Q: The target is a bacterial pyridoxamine 5'-phosphate oxidase N-terminal domain-containing protein: MNLKDYFENNKGRGILATADKEGKVDVAVFSRPHIMDEETIAFIMPDRLTHHNLQSNNHAAYLFMEDGPEYKGVRLFLSKFREEKDTELLHSIRRRRYSSKEETEEEPRFLVFFKVDKILPLIGAGDK

The starting antibody Fv, with heavy (HC) and light (LC) chains each numbered sequentially, is: VH: QVELVQSGAEVKKPGESLKISCKGSGYDFSSYAIGWVRQAPGKGLEWMGIISLSFDFIRYSPSFQGQVTISADKSISTAYLQWSSLKASDTAMYYCARYKILSKSLNLDYWGQGTLVTVSS VL: DIALTQPASVSGSPGQSITISCTGTSSDVEYINYISWYQQHPGKAPKLMIYEVSKRLSGVSNRFSGSKSGNTASLTISGLQAEDEADYYCSSFIFKDIIEVFGGGTKLTVL

Modelled complex:
Amino acid sequence: MNLKDYFENNKGRGILATADKEGKVDVAVFSRPHIMDEETIAFIMPDRLTHHNLQSNNHAAYLFMEDGPEYKGVRLFLSKFREEKDTELLHSIRRRRYSSKEETEEEPRFLVFFKVDKILPLIGAGDK
Amino acid sequence: QVELVQSGAEVKKPGESLKISCKGSGYDFSSYAIGWVRQAPGKGLEWMGIISLSFDFIRYSPSFQGQVTISADKSISTAYLQWSSLKASDTAMYYCARYKILSKSLNLDYWGQGTLVTVSS
Amino acid sequence: DIALTQPASVSGSPGQSITISCTGTSSDVEYINYISWYQQHPGKAPKLMIYEVSKRLSGVSNRFSGSKSGNTASLTISGLQAEDEADYYCSSFIFKDIIEVFGGGTKLTVL
């Protein structure tokens, strides 16, 4: 799957799931990821529970549900490998307007990078 | 097969404009960043800048800011390096290369063959 | 601010081992953790050999190895062969500033 084409051509809503060191899970609303290459994505996030969880547990999952009446979308299984604070890249992205679909008015603080370990459809069989 | 093919050698005079190209194939061009690297005759590699098509930004080395323009056309999988007014000191080999994250950092994993630009009276 | 210093040249005889150093100028050694090494034969484009200090790209001979200590990264070529004669560059991508820094390059001569 070409993630850049996919997220450019599909509107919807996304949820990023994280967990702490002990496996206590959390979910938060996240807009579409920034694609770094075919295997790597990034999210901009504030210093809240999602970011806190990622300091002790690098695993995450991103569920994206496409707009419309059908249950279509993707699940991305992610491993954090790097993050940056107050970078020129982060400032460049912030100068560009995000879609009005983003509900938050916080100042993004961290650019967090993930390897895409696996991609599954929103509805469908996956590995056990 | 990942490939970056650059436009041919150029012989120019000072003050002329020039736009050289770097066409990518064998991969999803718009998902990767492209770097430009200069090598003056007999000298080392100098990083000129990066264009990220996925983040829609361009960053120049401080040494080249205002000296060149980096751009791209996603529809034809091509990146460009451009001068509005060439100087003799612009005589060099110019490489484009693809950035890929290998493990935890960005690396230039595939390089174009280079475009030799000669600027002389 | 950040620069990478390499010796201008190094030489060795076939079968020997040689080491090329790459020394950072900053006391912050984080960028040394992400050193890459490129090989460039005359008239050819550079080729990525080593990334993240010591990881070989697929297809690169195990005669090439990388290491680091403090603010210095090293490329070691064992069992030196005539085709190893080339220029070698270290580099590091600095995410904070979105810049790439290349070392000055080292010309390896095989005697």

A: All structures and effects on binding here are computed predictions, not measurements.

Q: How would HC D28S change the interaction with the target?

A: It is predicted to strengthen it. In CDR-H1, the aspartate sits near the target's acidic D5 and E38. Serine keeps the hydrogen bond to target N2 and the backbone bond to E38, so the gain probably comes from relieving charge repulsion. This mutant becomes the working design.

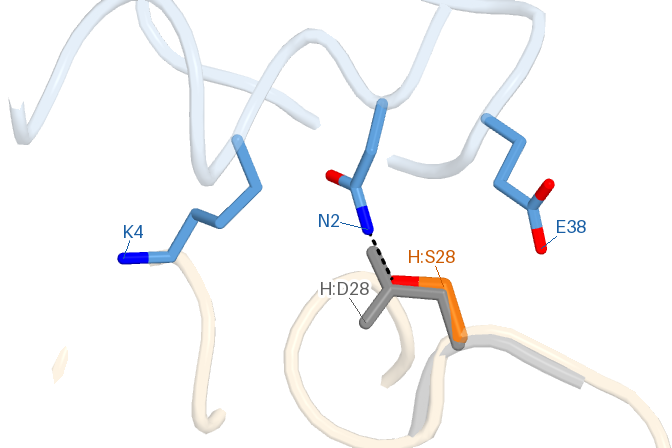
HC D28S beside target N2, K4 and E38, with the old side chain gray, the new one orange and target residues blue. These views use one predicted model apiece and draw its polar contacts as dashes; the discussion ignores those that don't recur across predictions.

Q: True or false: compared with the working design, HC L102F with LC F95Y changes binding very little.

A: False; predicted binding deteriorates sharply, and neither is kept. HC L102 in CDR-H3 has no consistent contact, while LC F95 in CDR-L3 rests against target R82, E84 and F113. The mutant cannot be placed reliably on the target, and this pair alone cannot show which substitution is responsible.

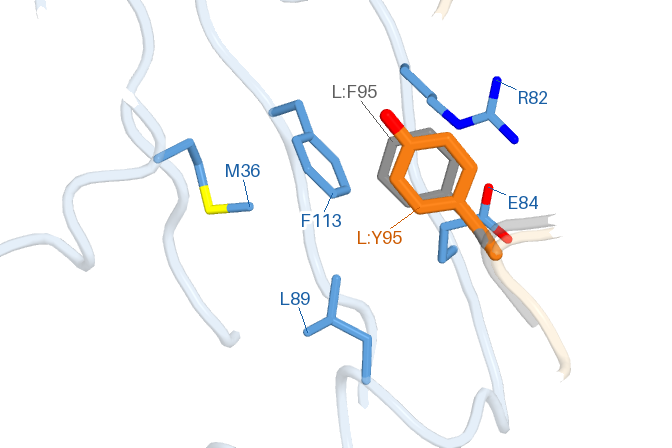
LC F95Y with target M36, R82, E84, L89 and F113.

Q: Relative to the working design, is the mutant with HC S28G and HC Y32Q a tighter or a looser binder?

A: Much looser, by prediction, so both are dropped. These CDR-H1 substitutions remove the serine hydroxyl that bonds to target N2 and the ring lying against target D37 and E38. Either loss could matter, but there is no dependable model of the new contacts.

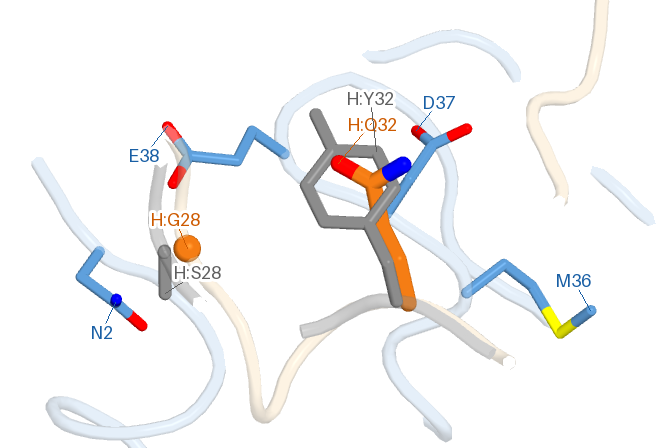
HC S28G and HC Y32Q with target N2, M36, D37 and E38.

Q: How would HC S103G change the interaction?

A: It is expected to strengthen it, and it joins the working design. Both serine and glycine at this CDR-H3 position make a backbone hydrogen bond to target K115, so the contacts don't explain the gain. Glycine may let the loop bend with less strain.

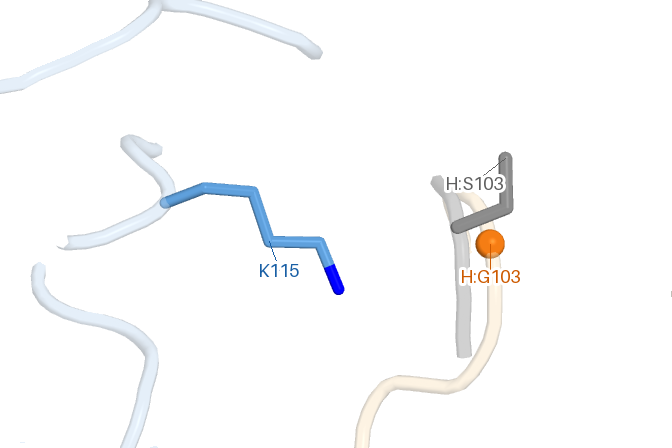
HC S103G with target K115.

Q: True or false: HC S54W with LC F95D changes binding very little.

A: False; computed binding falls steeply, and the working design stays. HC S54 in CDR-H2 nestles against target K4 and I35 and hydrogen-bonds to both. Tryptophan may be too bulky there, while LC F95D puts a negative charge near target E84. The mutant's placement is uncertain, and the two effects cannot be separated.

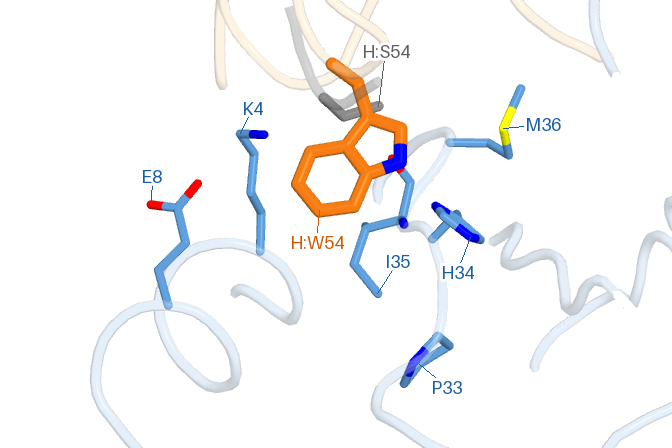
HC S54W with target K4, E8, P33, H34, I35 and M36.

Q: Is the HC S28R mutant tighter or looser than the working design?

A: Far looser in the prediction, so serine stays. Arginine forms a salt bridge with target D5 but gives up the hydrogen bonds to N2 and E38. HC S54 also loses its packing against target I35, and HC L106 against target M36. The long side chain seems to disturb more than its charge repays.

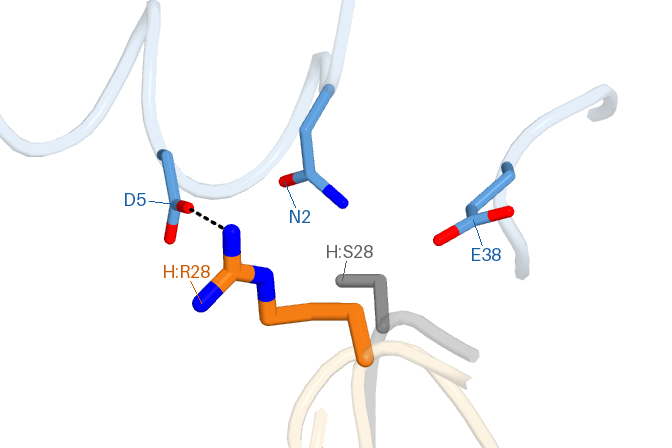
HC S28R with target N2, D5 and E38.

Q: How would HC K100N with LC F95D change the interaction?

A: It would weaken modelled binding greatly, and neither is carried forward. HC K100 in CDR-H3 forms a salt bridge with target E39, which neutral asparagine cannot make. LC F95D removes the ring against target R82, E84 and F113. No reliable complex emerges, and the cost of losing the lysine alone is unknown.

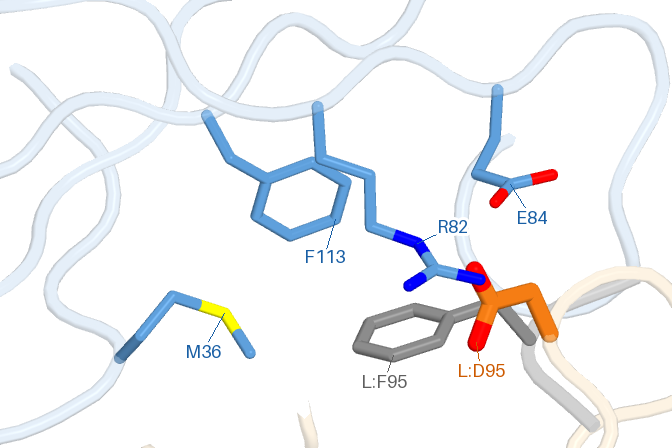
LC F95D, laid onto the earlier design's pose, with target M36, R82, E84 and F113.

Q: True or false: LC D97K changes binding very little.

A: True, as predicted affinity is about the same; the aspartate stays. Either residue at this CDR-L3 position only grazes target E88, which may be why reversing the charge matters so little. HC I101 gains a backbone hydrogen bond to target K115, without evident benefit.

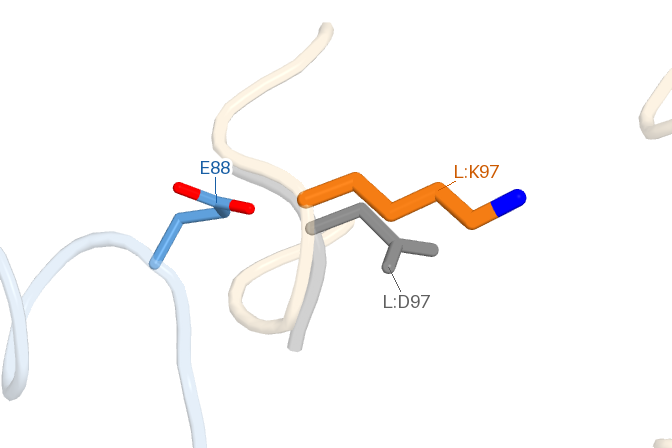
LC D97K with target E88.

Q: Does LC F95Y alone give a tighter or a looser binder?

A: A much looser one, by prediction, so it is dropped. Tyrosine still meets target R82, E84 and F113, and also reaches L89. However, HC F55 loses contact with that leucine, HC S54 its packing against target I35, and HC G103 its bond to target K115. Accommodating the hydroxyl apparently shifts the wider interface. This substitution could be enough to explain the earlier result with HC L102F.

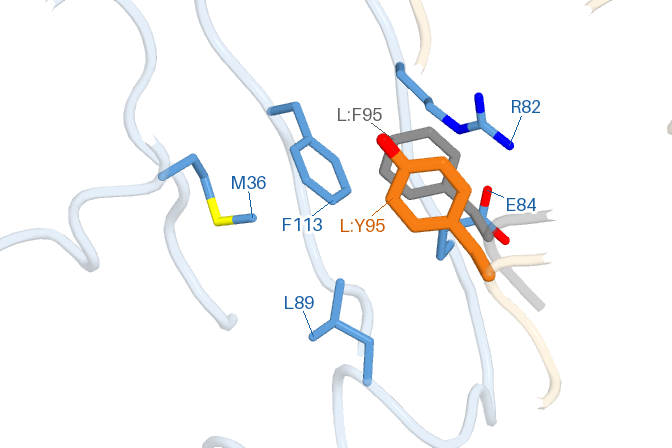
LC F95Y with target M36, R82, E84, L89 and F113.

Q: How would HC S54V change the interaction?

A: It is predicted to weaken it greatly, so serine stays. Valine touches target M36 instead of K4 and I35, and has no hydroxyl to bond with the I35 backbone. The salt bridge from HC K100 to target E39 also disappears. A small polar residue here probably helps seat the neighboring loops.

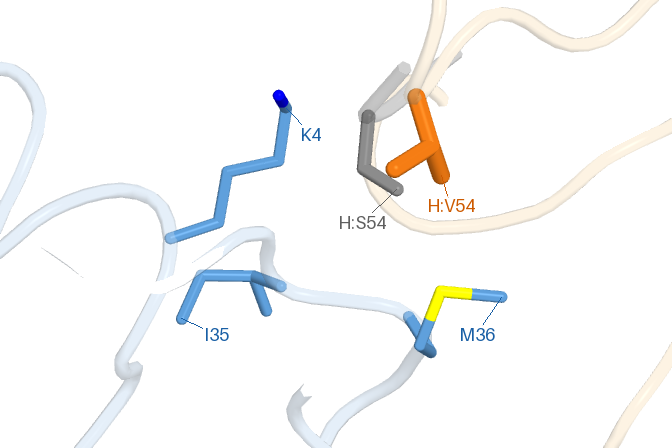
HC S54V with target K4, I35 and M36.

Q: True or false: LC F95E changes binding very little.

A: False; computed binding deteriorates severely, and phenylalanine stays. The new contacts cannot be modelled with confidence, but glutamate plausibly sacrifices nonpolar packing against target F113 while bringing a like charge toward target E84.

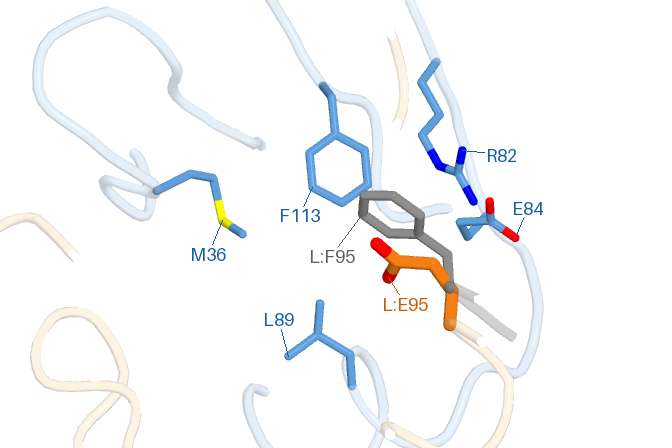
LC F95E with target M36, R82, E84, L89 and F113.

Q: Is the mutant with HC S52L and HC L106F tighter or looser than the working design?

A: Tighter in the prediction, and both are adopted. HC S52 in CDR-H2 has no lasting contact, whereas leucine brushes target M36 and L89. In CDR-H3, HC F106 lies against target M36, as the leucine it replaces does. Elsewhere, HC I101 gains a backbone bond to target K115, and contact with target E88 passes from LC I98 to HC F57. More nonpolar bulk around target M36 may improve the fit, though neither substitution can be credited alone.

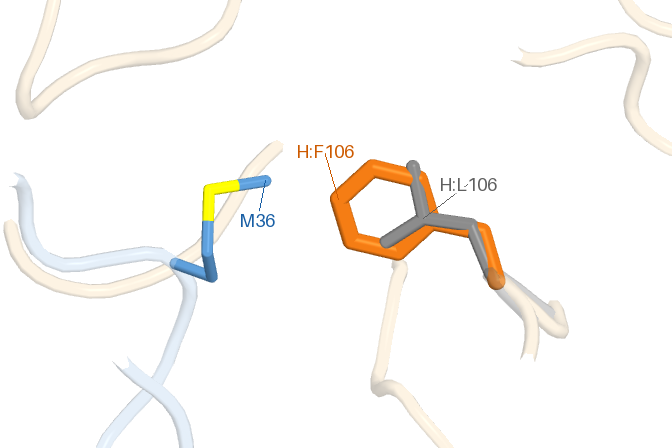
HC L106F with target M36.

Q: How would LC K96H change the interaction?

A: It likely wouldn't change predicted binding, so lysine stays. In CDR-L3, LC K96 bonds through its backbone to target T87. Histidine instead leans on T87 and hydrogen-bonds to the backbone of target K85, apparently an even trade.

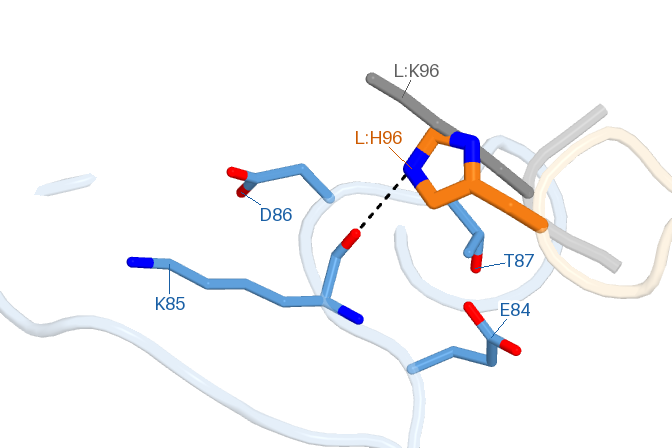
LC K96H with target E84, K85, D86 and T87.

Q: True or false: LC F95M changes binding very little.

A: True; modelled affinity roughly matches the working design, which is retained. Methionine preserves the packing against target R82, E84 and F113, although the backbone bond to T87 is lost, as are those from HC S31 to target D37 and HC I101 to target K115. Set beside tyrosine and glutamate, this suggests that nonpolar bulk matters more here than an aromatic ring.

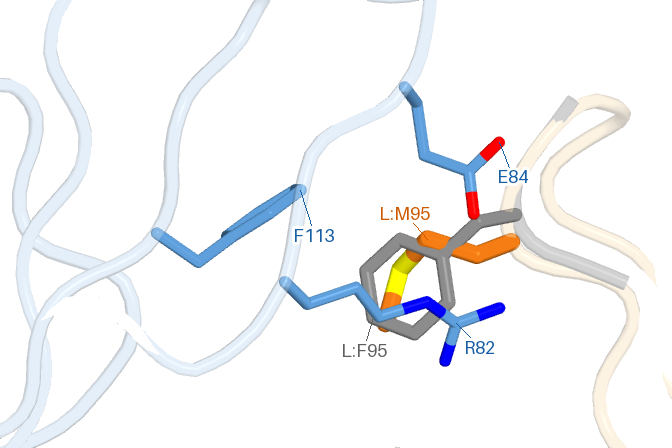
LC F95M with target R82, E84 and F113.

Q: Which design ranks best overall?

A: The one carrying HC D28S, S52L, S103G and L106F, with LC unchanged. It is predicted to bind far better than the start, with a confidently modelled interface. Its sequence is: VH: QVELVQSGAEVKKPGESLKISCKGSGYSFSSYAIGWVRQAPGKGLEWMGIILLSFDFIRYSPSFQGQVTISADKSISTAYLQWSSLKASDTAMYYCARYKILGKSFNLDYWGQGTLVTVSS VL: DIALTQPASVSGSPGQSITISCTGTSSDVEYINYISWYQQHPGKAPKLMIYEVSKRLSGVSNRFSGSKSGNTASLTISGLQAEDEADYYCSSFIFKDIIEVFGGGTKLTVL

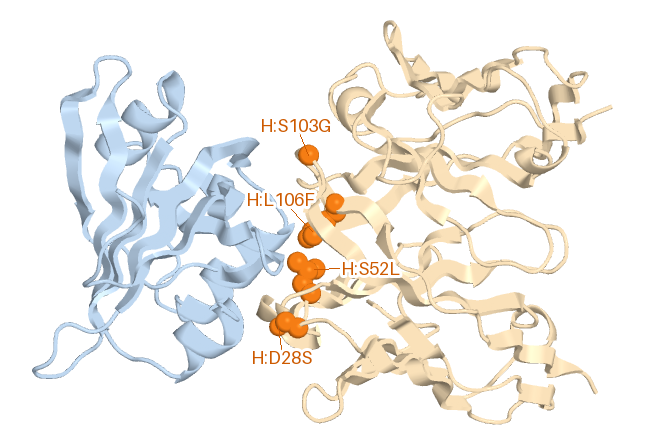
The whole final complex, with the target pale blue, the binder pale orange and side chains that differ from the start as orange spheres.

Q: What does this target want from a binder?

A: Along the target's acidic D37 to E39 stretch, the predictions favor a small, neutral hydrogen-bonding residue at HC 28, with serine preferred over aspartate or arginine. HC S31, Y32 and K100 add a backbone bond, ring packing and a salt bridge there, though none is tested alone. HC 54 favors serine, whose hydroxyl reaches the backbone of target I35.

Around target M36 and L89, the predictions favor nonpolar side chains: HC L52 and F106 as a pair, alongside HC F55 and F57. Glycine is preferred at HC 103, in a loop whose backbone bonds to target D37, R82 and K115. LC 95 favors phenylalanine or methionine against target R82, E84 and F113, while LC 96 and 97 tolerate the substitutions tried.

The changes to avoid, on these predictions, are charge at HC 28, valine and possibly larger residues at HC 54, and a tyrosine or acidic side chain at LC 95.